# Mutating a minibinder against Developmentally-regulated GTP-binding protein 2

Target sequence: MGILEKISEIEKEIQRTQKNKATEYHLGLLKAKLARYRAQLLEGSKTSGPKGEGFDVMKSGDARVALVGFPSVGKSTLLSTLTSTTSECASYEFTTLTCIPGVIEHNGASIQLLDLPGIIEGAAAGKGRGRQVISVARTADIVVMMLDALKGDIQKELLTKELEAVGIRLNKKRPNIYFKEKKGGGISITATCILTKISERMINLILHEYKIFNADVVFRDDCGTEEFIDVVVGKRKYMPCLYVYNKIDQISIEEVDRIAWQPHCVVISCNMLLNLEHLKEMIWRYLHLITVYTKKPGKKPDFNDGLILRSNCTVEHACHAIHRTLVQNFKYAQVWGHSAKYNGQHVGLSHKLSHEDVLLVTKK

Starting binder: QKDVDEELRKYFKSEAKKIRKDLKDDFITRILILLLEIYEQQSDVMGMSLDEFKKLFEKIYKRYKKRPRFYDDDFFDDFYGR

Predicted complex (target, then binder):
């Protein structure tokens, strides 16, 4: 029978199997099989672009946010409140979507919000069109999960499960596990720390399920079965996720307090216009953006036209963003702001920039 | 009723000023001000008296001063760093 039916059967068996020492290896193998079938399901979709940009300069002002949530949580209200205009999606990239992106202007950057209606229920039911919508969501820089404050914990669980089923990992660090297949020599397993969440037997069972009989495996953190499966399968997209609880005007103050302290959470009310500026600031922080201003000798900095970079970018990254040949003609730079020890400090290409730094590049 | 509204306004002005001074407009300050704004806007329908709110808010304020929120640069390194 089809892959979708096999996935459903495995999911049901995992659900009904108690989690204890007697079932530990059976559950591990079921999870490995599930991950393999889910990877096969996604092969019919071109979801991963070229490998990441590395040190490529982010396009000026462009960042993408995937906005996900159940119907009636207030996504359209949020979009109309936070954005001044809407524009059509680029037809090629978004031809399978019925949404219209909004644009937030913040700190000189243009941040696109991609409202992806229907994304979760289609993928969860195993329908083919859900794969297309999920592949578009994977192109975003972060996920903003919009939740109803009255139902938020169950909605968060359901949406997270759907995104994880298609290879997205929300707010999780990449497992620090080295894995490389080799031509011979068997399976070599080492660890630089004590492993409490997975056994060597479990590692071998997982690799044999995937027909891998020769590999080097090095655990550098105390990771478990699911993290190891993620590394072996690969193609996982690790994304920051901001959990936005709307409708806080409908819950008690004590409940607002409880939610606000949860990791990665922002509480808002679109109806009462509460905390929306903080939401924009949190989106900015989760996008990990900085604004760097340029100046010319003897002139004031251009504060109206900032260069948008990722945090931890260097002067080299900024030079590439300004002009493709500037790095080659670079002599030195001067920096004003938090990254400088003193105003106008002379720095090289490797100097890390901070938000609101002013940069003057001197050419040879 | 006028006296109650005036007391509420004075309380919120005073507490908002104190919080901004003590905490210098960080994340904790934003949440505490938000809680004041919620009560100010909804006190008529909440069924919670100002005295009851003051007691609740003081508990929350003390807890916030003792328990800083953790989001550090290491969290984002996996997503954006080298």
């Amino acid at each position: 029978m089809g892959i979708l039916e096999k996935i459903s059967e495995i999911e049901k068996e995992i659900q009904r199997t108690q989690k204890n020492k007697a079932t530990e290896y059976h559950l591990g193998l079921l999870k490995a099989k599930l991950a393999r079938y889910r990877a096969q399901l996604l092969e019919g979709s071109k979801t991963s672009g070229p490998k990441g940009e590395g040190f490529d300069v982010m396009k000026s002002g462009d960042a993408r946010v995937a906005l996900v949530g159940f119907p009636s949580v207030g996504k359209s209200t949020l979009l109309s409140t936070l954005t001044s205009t809407t524009s059509e999606c680029a037809s090629y990239e978004f031809t399978t979507l019925t949404c219209i992106p909004g644009v937030i202007e913040h700190n000189g950057a243009s941040i696109q919000l991609l409202d992806l209606p229907g994304i979760i229920e289609g993928a969860a039911a195993g329908k083919g069109r859900g794969r297309q919508v999920i592949s578009v969501a994977r192109t975003a820089d972060i996920v903003v999960m919009m939740l109803d404050a009255l139902k938020g914990d169950i909605q968060k669980e359901l949406l997270t499960k759907e995104l994880e089923a298609v290879g997205i990992r929300l707010n999780k660090k990449r497992p620090n596990i080295y894995f490389k297949e080799k031509k011979g020599g068997g399976i070599s397993i080492t660890a630089t720390c004590i492993l409490t969440k997975i056994s060597e037997r479990m590692i071998n069972l997982i690799l044999h399920e995937y027909k891998i009989f020769n590999a080097d495996v090095v655990f550098r953190d105390d990771c478990g079965t699911e993290e190891f499966i993620d590394v072996v399968v690969g193609k996982r997209k690790y994304m920051p996720c901001l959990y936005v609880y709307n409708k806080i005007d409908q819950i008690s103050i004590e409940e607002v307090d409880r939610i606000a302290w949860q990791p990665h959470c922002v509480v808002i009310s679109c109806n009462m216009l509460l905390n929306l500026e903080h939401l924009k600031e949190m989106i900015w922080r989760y996008l990990h953006l900085i604004t760097v201003y340029t100046k010319k000798p003897g002139k004031k900095p251009d504060f109206n036209d900032g260069l948008i970079l990722r945090s931890n970018c260097t002067v080299e990254h900024a030079c590439h963003a300004i002009h493709r040949t500037l790095v080659q003609n670079f002599k030195y730079a001067q920096v004003w702001g938090h990254s400088a020890k003193y105003n106008g400090q002379h720095v090289g290409l490797s100097h890390k920039l901070s938000h609101e730094d002013v940069l003057l590049v001197t050419k040879k | 009723q006028k006296d109650v509204d005036e007391e509420l306004r004075k309380y919120f002005k005073s507490e908002a000023k104190k919080i901004r001074k003590d905490l210098k407009d960080d994340f904790i300050t934003r949440i505490l001000i938000l809680l004041l704004e919620i009560y100010e806007q909804q006190s008529d329908v909440m069924g919670m008296s100002l005295d009851e709110f003051k007691k609740l808010f003081e508990k929350i304020y003390k807890r916030y001063k003792k328990r800083p929120r953790f989001y550090d640069d290491d969290f984002f390194d996996d997503f954006y760093g080298r």

All structures and outcomes here are a model's predictions, unverified by experiment.

## p.Leu35Met/p.Tyr80Trp

Q: If we swap in these mutations, does the binder hold the target any differently?

A: Yes, it is predicted to lose hold. Met35 trades target Val256 for Ile253 and Asp257. Trp80 keeps tyrosine's hydrogen bond to the target's Tyr286 backbone and reaches Asp141 and Ile142, but packs less against Tyr286. Binder Arg30 also loses its salt bridge to target Glu281. Either mutation could be responsible.

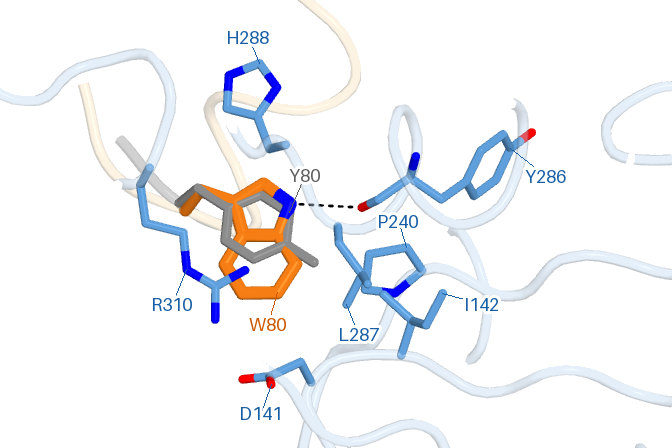
Binder p.Tyr80Trp near target Pro240, Tyr286 and His288, with the old side chain gray, the new one orange and target residues blue. Here and below, any dashes link polar atoms that lie close in one sampled model; the description keeps to bonds found in a majority of the models.

## p.Glu37Lys/p.Arg82Ser

Q: I'm considering ordering this variant. Does it bind better or worse than the reference, our best design so far?

A: Worse; predicted binding drops. Position 37 only grazes target Leu274 with either charge, and position 82 has no lasting contact before or after. Their contacts don't explain the decline.

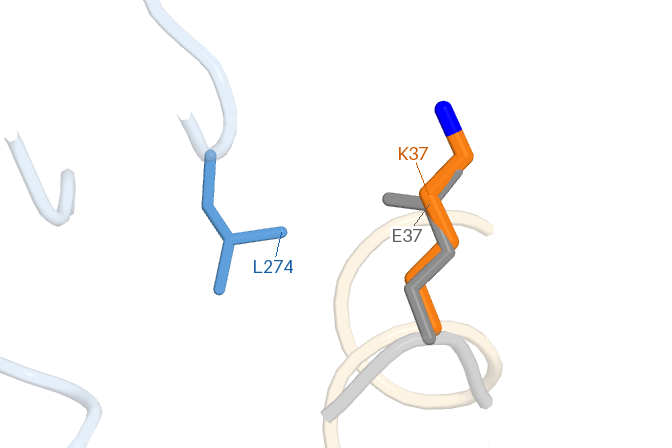
Binder p.Glu37Lys beside target Leu274.

## p.Phe53Tyr/p.Tyr80Trp

Q: Does this variant hold on more tightly?

A: Seemingly not; its modelled grip loosens sharply, and the binder cannot be placed reliably. In the reference, Phe53 rests against target Ile253, a greasy neighbor that may suit an added hydroxyl poorly. Tyr80 changes too, so the blame is uncertain.

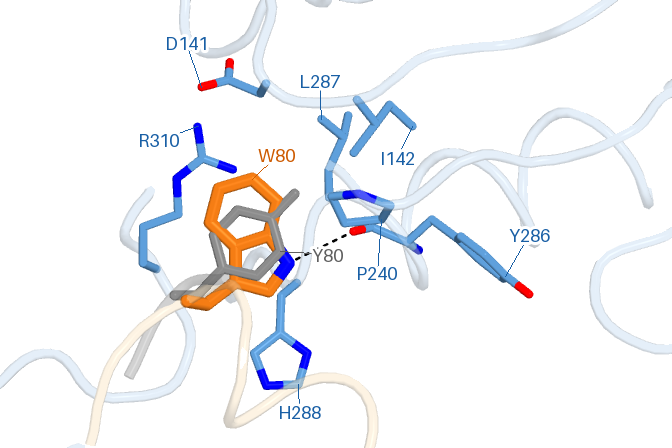
Binder p.Tyr80Trp with target Pro240, Tyr286 and His288.

## p.Gln42Asp/p.Tyr64Leu

Q: Does swapping in this pair change the binder's hold?

A: Yes, predicted binding falls steeply, leaving no trustworthy pose. Binder Gln42 had hydrogen-bonded to the target's Asp249 backbone, and Tyr64 to target Asp257 and Trp261. Aspartate may be repelled by Asp249, while leucine's side chain cannot hydrogen-bond.

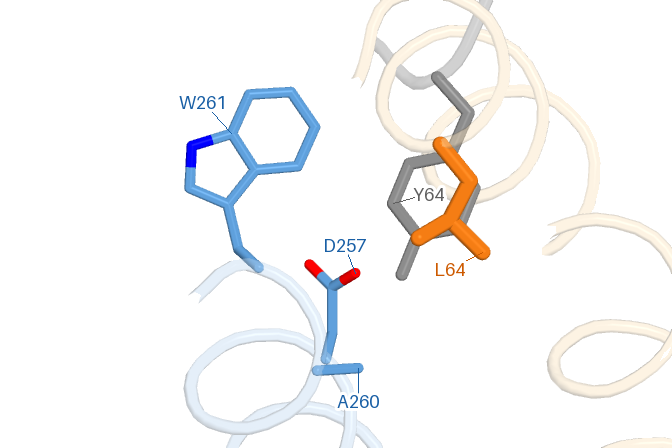
Binder p.Tyr64Leu with target Asp257, Ala260 and Trp261.

## p.Ile38Val/p.Pro68Ala

Q: Would this variant bind better or worse than the reference?

A: Neither; the prediction is about the same. The smaller Val38 keeps target Ile253 but lets go of Ile248 and Val256, while Ala68 loses proline's faint touch on target Trp261. Those contacts seem dispensable. The starting binder remains the reference.

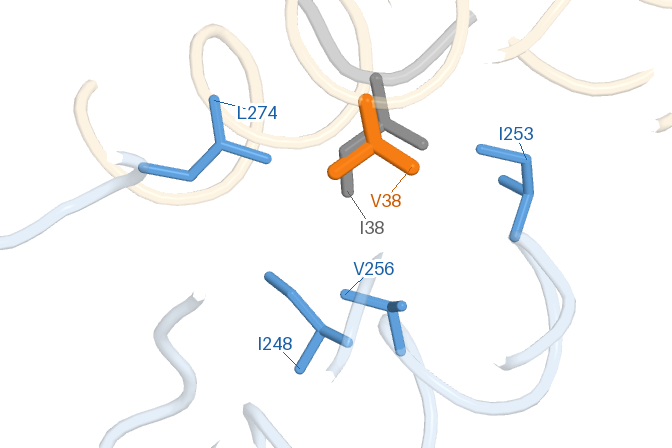
Binder p.Ile38Val near target Ile248, Ile253 and Val256.

## p.Ile31Thr/p.Met46Gln

Q: Does this pair tighten the grip?

A: Seemingly yes; predicted binding improves. On the binder's second helix, Met46 simply leaned on target Ile253. Gln46 keeps that contact, adds Ser252 and hydrogen-bonds to the backbone of Ile251 and Ile253, plausibly because its amide suits exposed peptide groups. Thr31 largely withdraws from target Ala260.

Elsewhere, binder Asp26 gains a salt bridge to target Arg285, and binder Arg67 bonds to the target's Ala260 and Trp261 backbone, though the Arg30 salt bridge goes. Both mutations carry forward in the new reference.

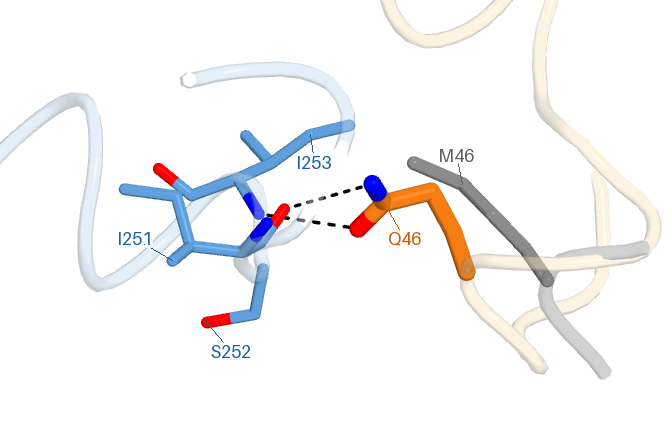
Binder p.Met46Gln with target Ile251, Ser252 and Ile253.

## p.Thr31Ile/p.Phe76Asn

Q: With these swapped in, does the binder hold on any differently?

A: Yes, it is expected to lose hold. Restored Ile31 meets target Ala260 and Trp261, but binder Arg67 loses its bonds to their backbone. On the fourth helix, Phe76 lay against target Tyr286 and His288, whereas small, polar Asn76 makes no lasting contact. Losing that ring is a plausible cost.

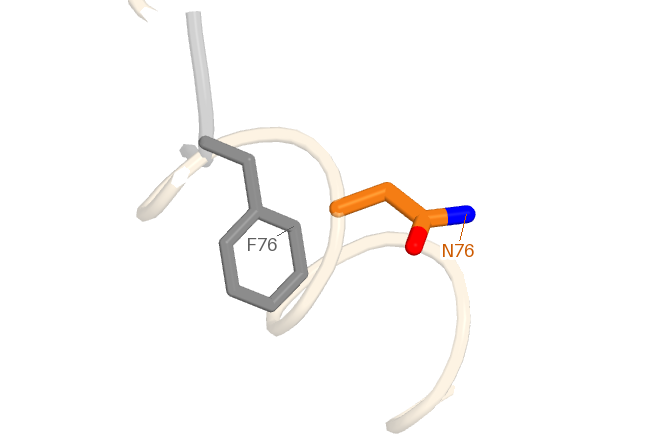
Binder p.Phe76Asn, with the old binder overlaid on the new pose and no target residue near enough to draw.

## p.Phe53Trp/p.Asp78Glu

Q: If I order this variant, should I expect better or worse binding?

A: Much worse, by prediction. Trp53 still touches target Ile253, and Glu78 keeps its hydrogen bonds to target Arg174 while adding a salt bridge. These contacts don't explain the fall, though tryptophan's bulk may fit poorly in the third helix.

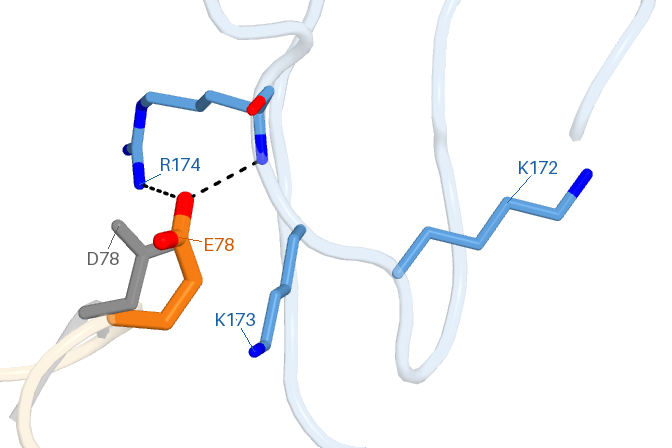
Binder p.Asp78Glu beside target Lys172, Lys173 and Arg174.

## p.Tyr64Lys/p.Tyr80Trp

Q: Does this variant grip more tightly?

A: Seemingly not; the computed grip is far looser. Lys64 gives up tyrosine's hydrogen bond to target Asp257 and its packing against Trp261. Trp80 again reaches target Asp141 and Ile142 while easing off Tyr286, and binder Asp26 loses its salt bridge. Every tryptophan variant at 80 fares worse, though each carries a second mutation.

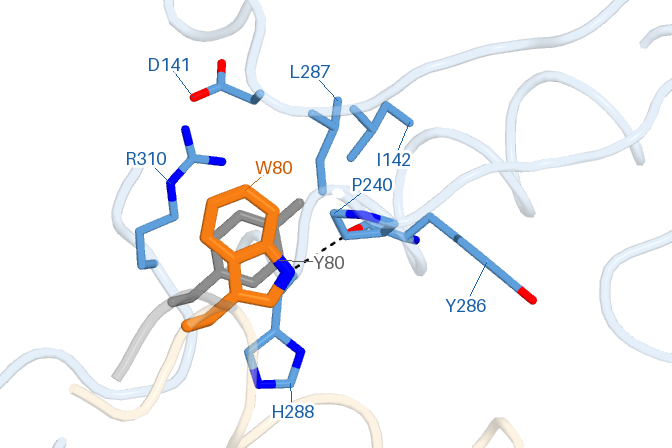
Binder p.Tyr80Trp near target Asp141, Ile142 and Tyr286.

## p.Arg30Ala/p.Ile38Leu

Q: If we swap in this pair, does the hold change?

A: Yes, it is predicted to hold on better. Ala30 keeps the contact with target His278, and arginine's salt bridge was already gone. Leu38 stays on target Ile253, exchanging Ile248 and Val256 for Met272. Binder Leu34 gains target Val267, while binder Tyr64 and Arg67 add bonds to the target backbone.

Leucine and alanine both favor helices, so the second helix may seat better, though neither mutation is tested alone. This becomes the reference.

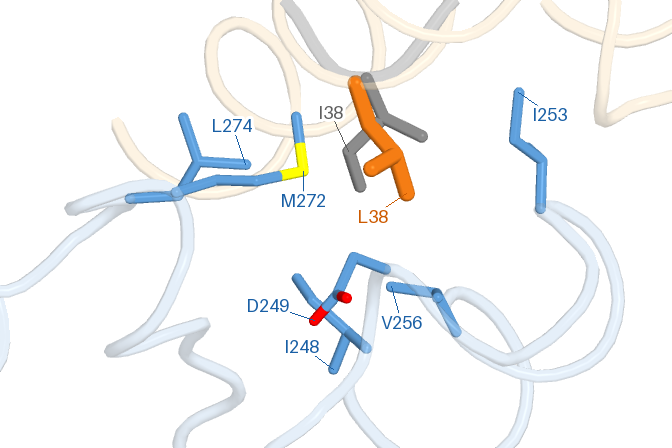
Binder p.Ile38Leu among target Ile248, Ile253, Val256 and Met272.

## p.Tyr64Lys/p.Phe75Leu

Q: Is this one a better or worse binder to order?

A: Worse; modelled binding drops. This time Lys64 forms a salt bridge with target Asp257 and touches Trp261, but tyrosine's bond to the Asp257 backbone is gone. Leu75 keeps target Asn171 and leaves His264 for Lys172 and Lys173. Charge pairing apparently cannot make up for replacing both rings.

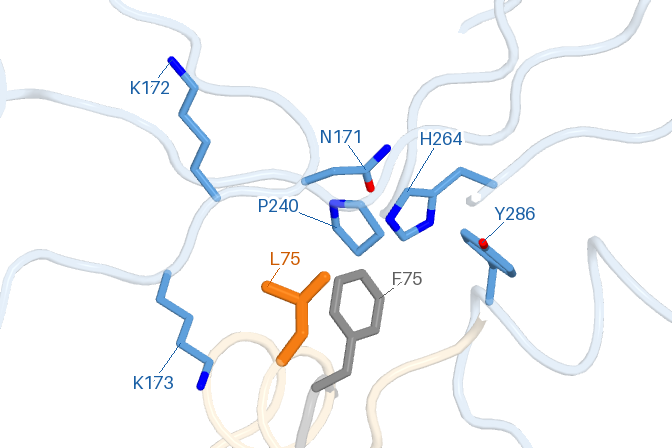
Binder p.Phe75Leu near target Asn171, Lys173 and His264.

## p.Arg69Ser/p.Asp78Glu

Q: Does this variant hold on more tightly?

A: Seemingly not; its predicted grip stays similar. Ser69 removes a positive loop charge near target Arg285 but makes no lasting contact. Glu78 keeps the hydrogen bonds and salt bridge that Asp78 now makes with target Arg174. Glutamate looks tolerated, which points to Trp53 in the earlier pairing. The reference stands.

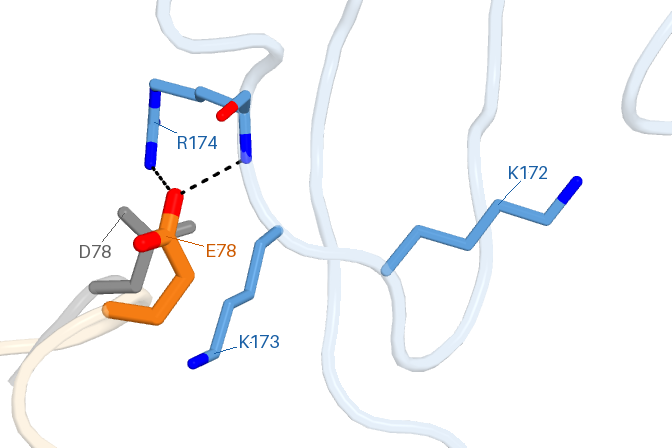
Binder p.Asp78Glu with target Lys173 and Arg174.

## p.Phe70Leu/p.Phe75Glu

Q: Does the binder hold on differently with these swapped in?

A: Yes, its computed hold weakens. In the binder's loop, Leu70 shifts from target Pro263 to Trp261 and Gln262. Glu75 loses target Asn171 and only skims His264. As with leucine at 75, the missing ring may matter.

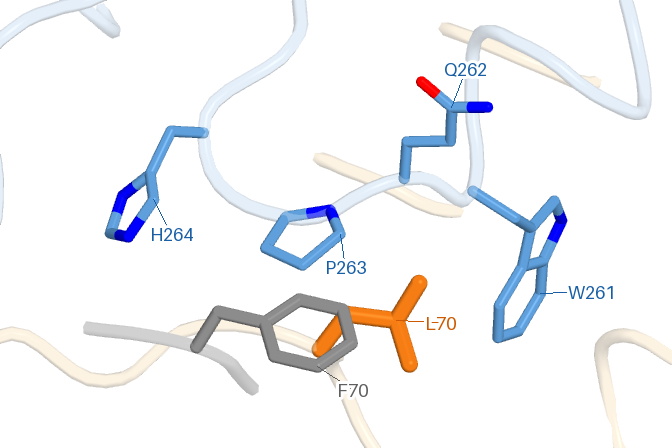
Binder p.Phe70Leu near target Trp261, Gln262 and Pro263.

## The resulting binder

The best predicted design is p.Arg30Ala/p.Ile31Thr/p.Ile38Leu/p.Met46Gln.

Final sequence: QKDVDEELRKYFKSEAKKIRKDLKDDFITATLILLLELYEQQSDVQGMSLDEFKKLFEKIYKRYKKRPRFYDDDFFDDFYGR

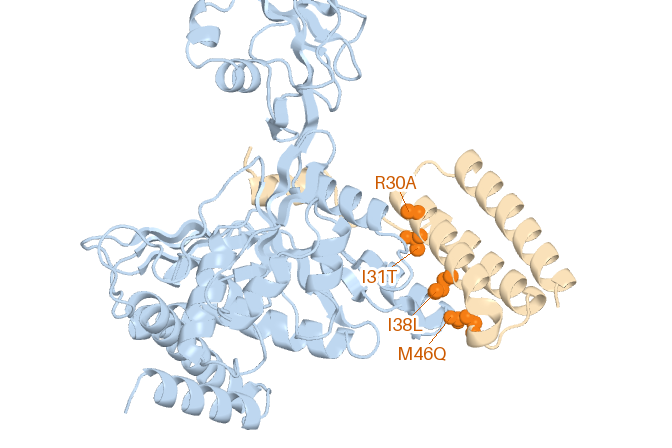
The final complex, with the target pale blue, the binder pale orange and side chains changed from the start as orange spheres.

## What this target wants

The predictions favor nonpolar side chains at binder positions 34, 38 and 53, facing the target patch around Ile248, Ile253 and Met272. At its rim they favor amides, binder Gln42 and Gln46, that bond to the target backbone. Ala30 and Thr31 suggest those positions need little bulk.

Around target Asp257 and Trp261, they favor binder Tyr64, which both packs and hydrogen-bonds, supported by Arg63 and Arg67. The binder's fourth helix brings aromatic Phe75, Phe76, Phe79 and Tyr80 to the surface spanning target Asn171, Pro240 and Tyr286. Acids at binder positions 26 and 78 complement target Arg285 and Arg174.

The predictions disfavor enlarging binder Phe53 or Tyr80, or removing the rings at 64, 75 or 76. Mutations always come in pairs here, so each preference is an inference.